Minibinder variants against an RNase H type-1 domain-containing protein from Dorea

Target sequence: MFRVDIYIVTKCSSNSKTLGKYGFVCTCAKKSGEIGKIQDTGQIKGTRHETEVKAITEALSRLNQSCEVHIHCEDTFVVNMIDYRIYEWAGNDFRKTNGKPIANAEGWQKLWKKMQGHLIRMEKGRHNYSDEIRKIMEDT

Starting minibinder: QNLKLDLTPEEQRQLLFFLGLQNLIRPMSKAQKAQAEKADGKTPEEQKAILLAAATTDEQKAKIEKLFAKYPGHSAGKGQFTEAIGRQ

Folding the sequences together gives this model.
């Protein structure tokens, strides 16, 4: 199976809306043996979780073919929502049982759309690109 | 800047089959998923039969028929069916 690894870092330690910064690295091993690699950064006015969701969405937008994507992120809440809840949300137009939108419904909907066409595997915890990405984020 | 991938048409078909399988199975109930897991490592015909037996609605059965008709001879390998179920 053709595999891409996406490594996420966010700089936002608050559950309150602030300027959230993020960075990511996407890698793949090509058939030639060459390692494809891209990186980028961005920002959003949002909570910690909103920033993480935005970062994953942007990283997925950089893939031009359907593939198996391993997403490495440290935000356990976001990992759990992608693994267990996002399907239910998509089936109910991103609404709670009382009919009101879920928190960050627009963000989750955009992420859901970018997840389509890929096999998504969440990898929670610290990863090997953490320091490199933080340095890139400081330079931007 | 985009990450440039180099999948062959054959590799893409197998990935799309597996993606279709995952999308079919993940909305199933816990009981249906437990039955579907028995298809792991089986032949394409066996996997189709096991999934049809696990299905509880005509919509699920129609989706199973459509998936295997679109990708004849495709199957998920050992361990891949568990991944399609998305345990946890």
């Amino acid at each position: 199976m053709f595999r891409v690894d996406i490594y996420i870092v966010t700089k936002c330690s608050s559950n309150s809306k602030t300027l959230g910064k993020y960075g990511f690295v996407c890698t793949c091993a090509k058939k030639s043996g060459e390692i494809g690699k891209i990186q980028d950064t961005g920002q959003i006015k949002g909570t910690r979780h909103e920033t993480e969701v935005k970062a994953i969405t942007e990283a997925l937008s950089r893939l031009n073919q359907s593939c198996e994507v391993h997403i490495h992120c440290e935000d356990t809440f976001v990992v759990n929502m992608i693994d267990y809840r996002i399907y239910e949300w998509a089936g109910n137009d991103f609404r709670k049982t009382n009919g009101k939108p879920i928190a960050n419904a627009e963000g989750w909907q955009k992420l859901w759309k970018k997840m389509q066409g890929h096999l998504i595997r969440m990898e929670k915890g610290r990863h090997n690109y953490s320091d490199e990405i933080r340095k890139i984020m400081e330079d931007t | 800047q985009n990450l440039k991938l180099d999948l062959t048409p054959e590799e893409q078909r197998q990935l799309l089959f597996f993606l279709g399988l995952q999308n079919l199975i993940r909305p199933m109930s816990k009981a249906q998923k437990a039955q579907a897991e028995k298809a792991d490592g089986k032949t394409p015909e066996e996997q189709k039969a096991i999934l049809l037996a696990a299905a509880t609605t005509d919509e699920q059965k129609a989706k199973i028929e459509k998936l295997f008709a679109k990708y004849p001879g495709h199957s998920a390998g050992k361990g891949q069916f568990t991944e399609a179920i998305g345990r946890q």

Every structure and outcome here reflects a computed prediction of the interface, not a laboratory measurement.

L16Q, in the binder's helix 1, ranks better than the starting design and becomes the baseline. The leucine only grazes target S66, and the glutamine only grazes target G117. A polar side chain may suit this lightly buried spot, though the contacts give no clear explanation.

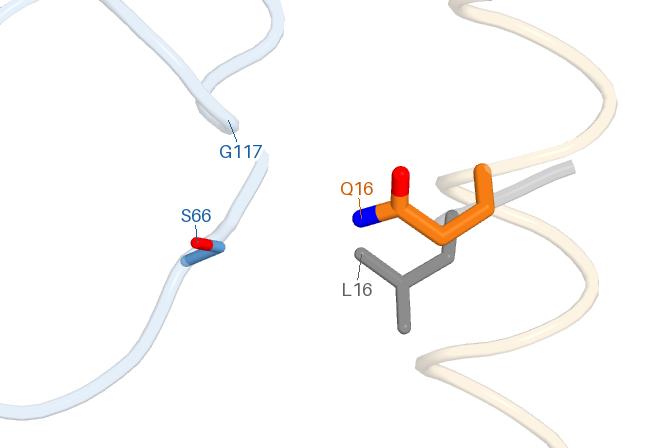
L16Q near target S66 and G117, with the old side chain gray, the new one orange and target residues blue. The close-ups each come from a single predicted structure, whose polar contacts are dashed; the text follows the consensus of the predictions, so the two can differ.

Q12L is predicted to weaken binding and is dropped. In helix 1, Q12 hydrogen bonds to the backbone of target S66, which a leucine side chain cannot do. Binder D6 and L7 also lose backbone hydrogen bonds to target Q65, suggesting that the neighboring loop loosens.

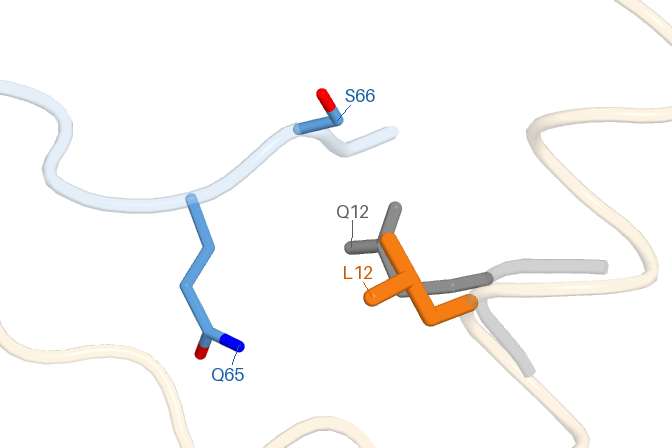
Q12L beside target Q65 and S66.

L3I ranks far worse than the baseline. L3, in the binder's N-terminal loop, nestles among target V4, C26, T27, C28, G36, K37, I38 and L63, while its backbone pairs with target R62 and N64. With isoleucine, the binder cannot be placed reliably. This largely hydrophobic pocket may not accommodate branching so close to the backbone.

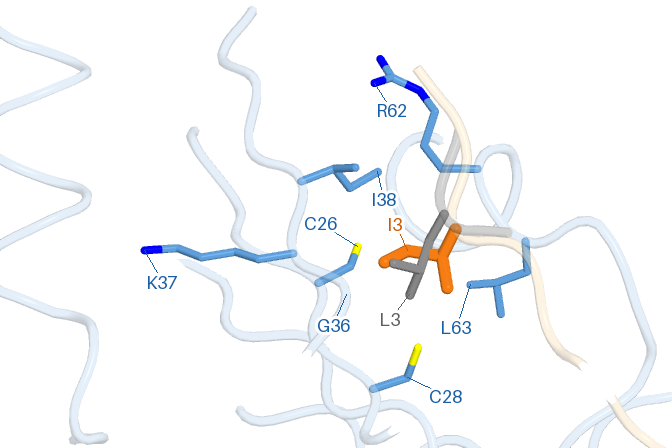
L3I among target C26, C28, G36, K37, I38, R62 and L63.

F18L is predicted to stabilize the complex and joins L16Q in the baseline. The helix 1 phenylalanine rests against target M1 and L119, whereas leucine keeps only L119. The smaller side chain may let the helix settle more comfortably. Elsewhere, binder Q88 gains a backbone hydrogen bond to target Y84.

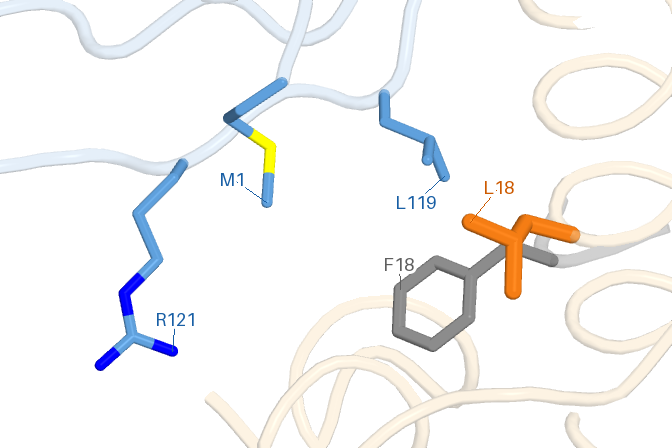
F18L with target M1, L119 and R121.

L3H+K4Y+L7F is predicted to destabilize the complex greatly and is set aside. In the baseline loop, L3 fills its pocket, the K4 backbone bonds to target K30, and L7 lies against target F2, Q65 and C67. The variant has no dependable binding position. Polar histidine in the pocket is a plausible cause, but the mutations cannot be separated.

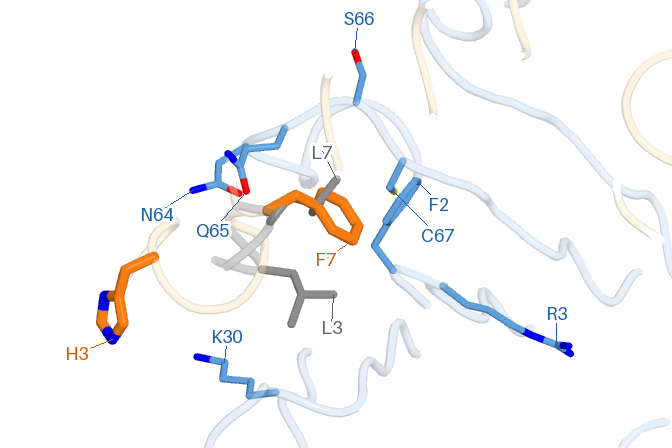
L3H and L7F, overlaid on the earlier design's pose, near target F2, K30, Q65 and C67.

A84V, in helix 5, leaves the ranking about level and is not kept. Alanine just brushes target L119, and valine finds no consistent partner, so this position appears to contribute little.

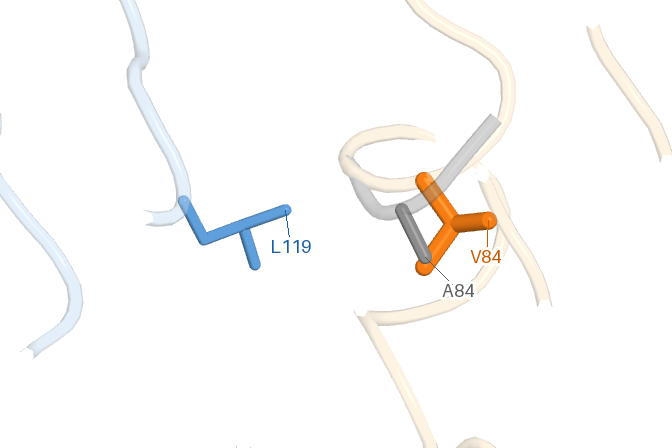
A84V near target L119.

E11P is predicted to weaken binding sharply. In helix 1, E11 leans on target F2 and forms a salt bridge with target K31; with proline, the binder's placement becomes uncertain. Proline removes both the charge and a backbone hydrogen bond donor, so lost pairing or a distorted helix could be responsible.

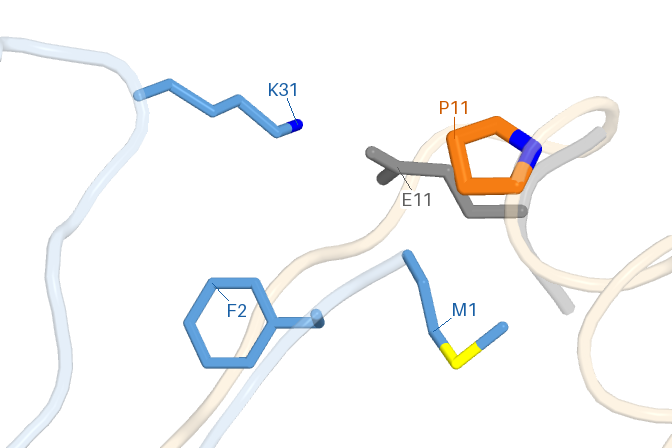
E11P with target M1, F2 and K31.

E11R also ranks far worse, again without a reliable pose, and the baseline keeps glutamate. Arginine is comfortable in helices but would put a positive charge beside target K31. Taken with the proline result, this suggests that the acidic side chain itself matters.

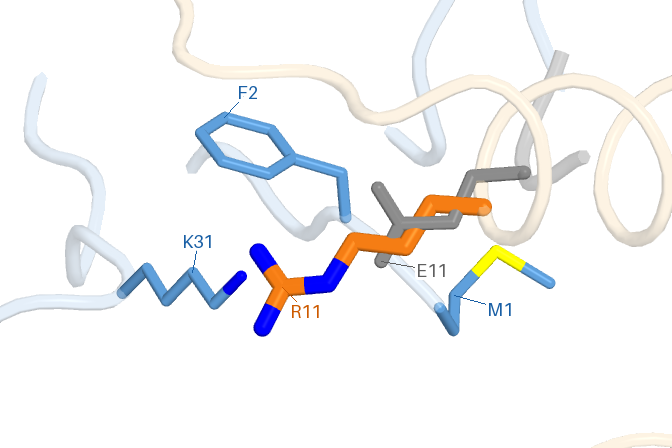
E11R with target M1, F2 and K31.

L5N+L7V+Q12M is predicted to destabilize the complex markedly and is discarded. In the loop, L5 covers target V4, C28, Q65 and C67, whereas asparagine meets target F2 and hydrogen bonds to Q65. Binder V7 retains only target F2, while M12 in helix 1 settles against target Q65 and S66. Lost hydrophobic packing along the loop probably hurts, though no mutation is isolated.

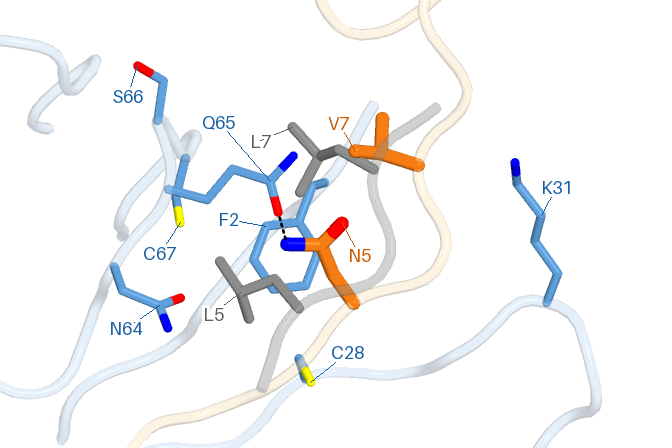
L5N and L7V near target F2, C28, Q65 and C67.

Q88N makes little difference to the ranking and is not adopted. The binder's C-terminal glutamine bonds to target Y84 through its backbone, while asparagine hardly reaches that residue. The bond appears dispensable.

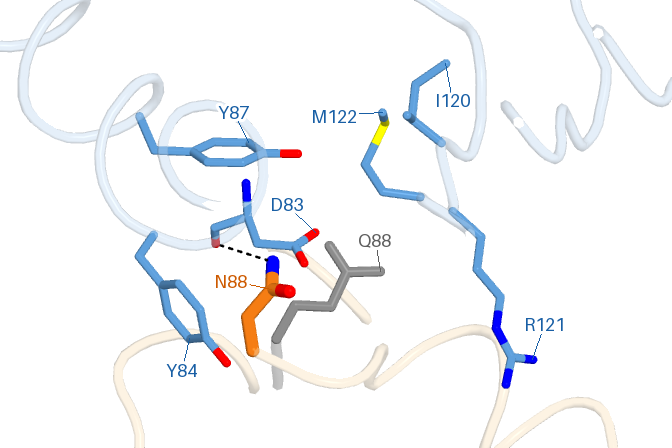
Q88N near target D83, Y84, Y87 and R121.

N2Y+L19G+Q80Y ranks far better, and all three mutations enter the baseline. In the loop, Y2 keeps the asparagine's contact with target R62 and adds N64. In helix 1, G19 gives up leucine's packing against target G117 and L119. In helix 5, Y80 lies against target L119, where Q80 only skimmed target M1. Added aromatic packing and a closer approach of helix 1 could each help, but this variant cannot apportion the credit.

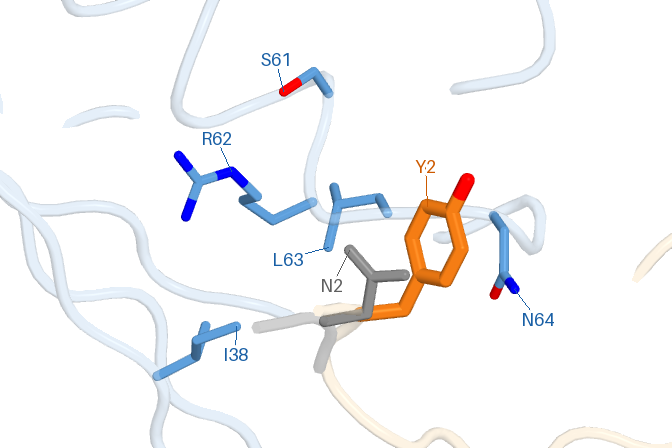
N2Y beside target I38, S61, R62, L63 and N64.

R26K is predicted to leave binding essentially unchanged, so arginine stays. At the end of helix 1, either side chain forms a salt bridge with target D83, bonds to its backbone and rests on target Y87. Lysine loses the hydrogen bond to Y87, suggesting that a long, positive side chain is enough.

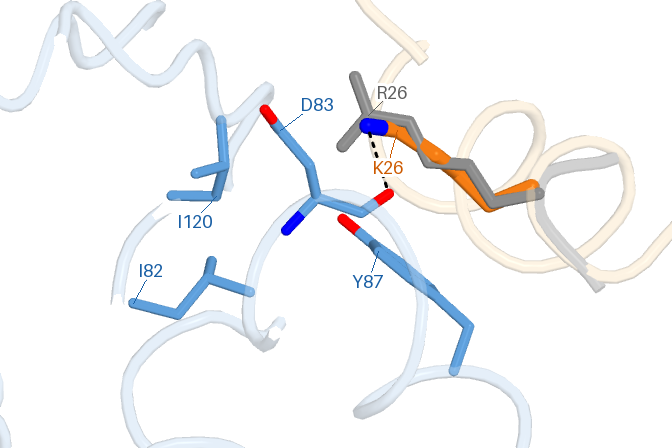
R26K with target I82, D83, Y87 and I120.

L3T ranks worse than the baseline. Threonine keeps the backbone pairing with target R62 and adds hydrogen bonding, but of the pocket residues it touches only target L63. The polar contacts apparently cannot make up for the space leucine leaves empty.

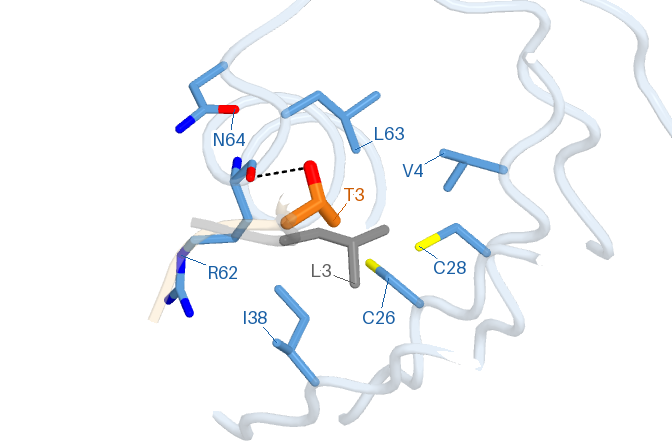
L3T among target V4, C26, C28, I38, R62, L63 and N64.

G19Y is predicted to weaken binding and is not retained. Glycine scarcely meets target H118 and L119, whereas tyrosine spreads across target Q116 through L119 and hydrogen bonds to Q116 and the G117 backbone. However, binder L5, Q12 and L15 lose contact with target F2, Q65 and E68, respectively. The added bulk may shift helix 1 from its preferred seat.

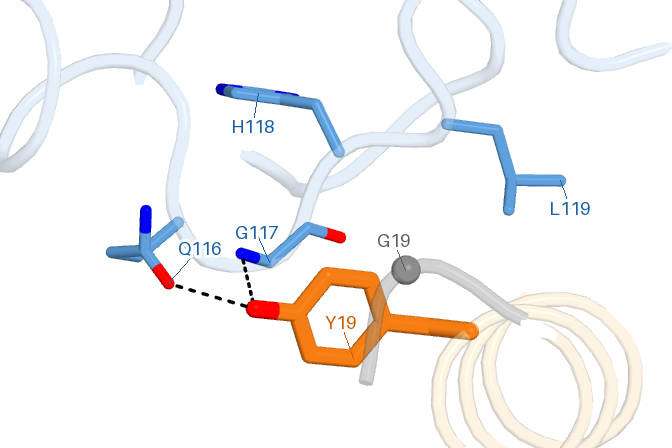
G19Y against target Q116, G117, H118 and L119.

G19L+P27I+Q88N ranks far worse, leaving the baseline as it is. Leucine presses against target G117, H118 and L119. Just past helix 1, I27 loses proline's contact with target Y87, and N88 lets go of target Y84. Binder Q22 also loses its bond to the target I120 backbone. Q88N alone is neutral on an earlier baseline, so suspicion falls on the other two mutations.

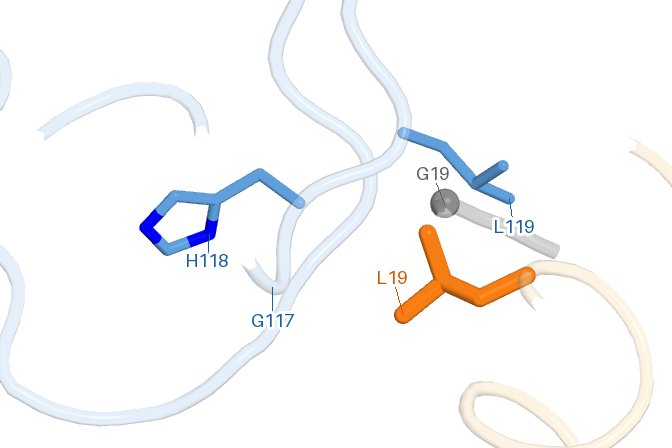
G19L against target G117, H118 and L119.

Y2N ranks about the same, and tyrosine remains in the baseline. Asparagine still touches target R62 but no longer N64. This reversal implies that the gain from N2Y+L19G+Q80Y comes mainly from L19G, Q80Y or both.

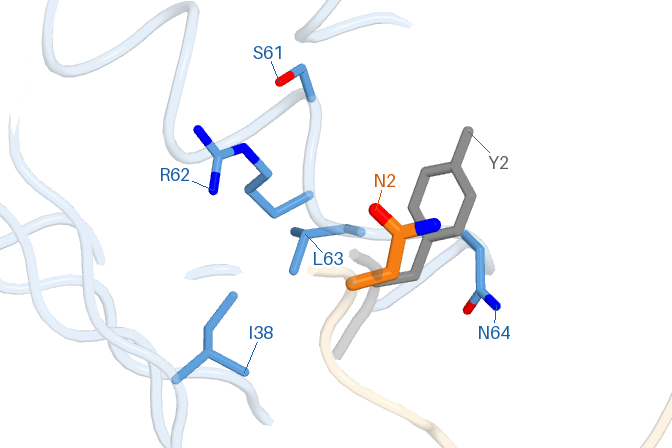
Y2N beside target I38, S61, R62, L63 and N64.

G19I is predicted to destabilize the complex severely. Isoleucine adds packing against target G117, H118 and L119, yet binder L5, Q12 and Q22 lose theirs against target F2, Q65 and Y87, respectively. As with tyrosine, the likely explanation is that helix 1 has too little room here for a large side chain. Glycine stays.

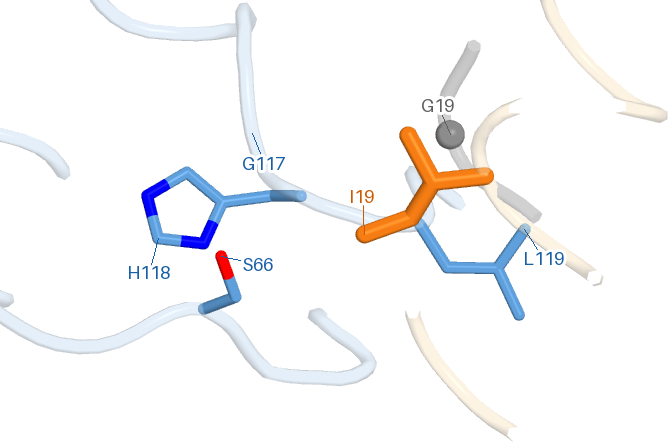
G19I near target S66, G117, H118 and L119.

L18V+Q22I+N23Q, all in helix 1, ranks far worse and is dropped. V18 still meets target L119, and Q23 keeps the contacts with target W112 and Q116 while adding Y87. I22 loses glutamine's hydrogen bonds to target Y87 and the I120 backbone, and binder R26 loses its salt bridge with target D83. Disruption of this polar network is a reasonable explanation, though no single mutation can be blamed.

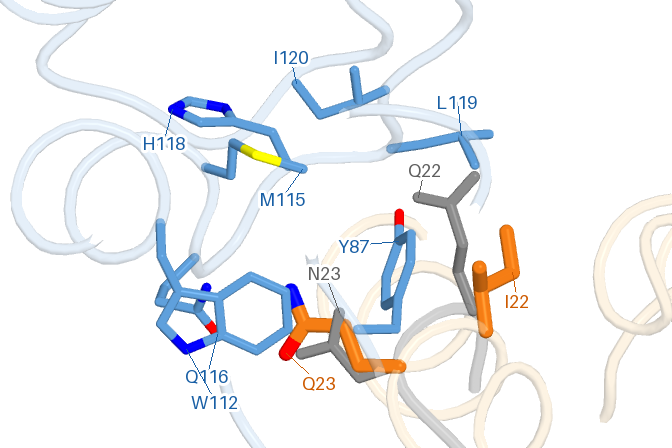
N23Q and Q22I near target Y87, W112, Q116, L119 and I120.

The best design overall carries N2Y+L16Q+F18L+L19G+Q80Y. It ranks far better than the start, and its interface is predicted with confidence.

Its sequence is: QYLKLDLTPEEQRQLQFLGGLQNLIRPMSKAQKAQAEKADGKTPEEQKAILLAAATTDEQKAKIEKLFAKYPGHSAGKGYFTEAIGRQ

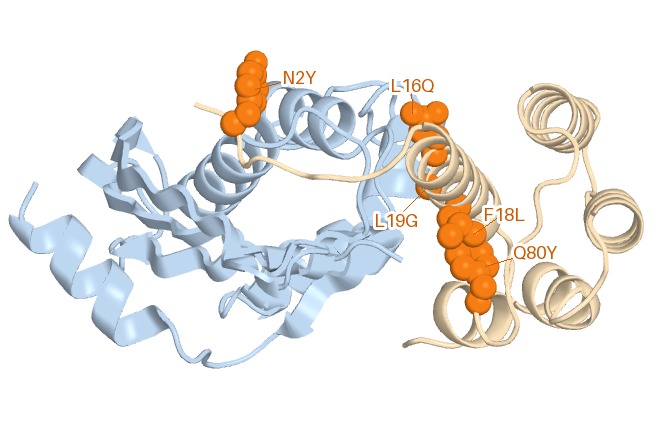
The whole final complex, with the target pale blue, the binder pale orange and side chains that differ from the start as orange spheres.

Against this target, the predictions favor an N-terminal binder loop that places leucine at position 3 in the pocket around target V4, C26, C28, I38 and L63, probably supported by hydrophobic L5 and L7. Along helix 1, they favor glutamate at 11 facing target K31, glutamine over leucine at 12 and 16, leucine over phenylalanine at 18, and glycine at 19 opposite target G117 to L119. Either arginine or lysine at 26 pairs with target D83. A hydrogen-bonding Q22 and an aromatic Y80 also look useful, although that evidence comes only from combined mutations. Binder positions 2, 84 and 88 tolerate the substitutions tried.

The predictions disfavor beta-branched or polar residues at binder position 3, proline or a positive charge at 11, and bulky side chains at 19, even when they add local contacts.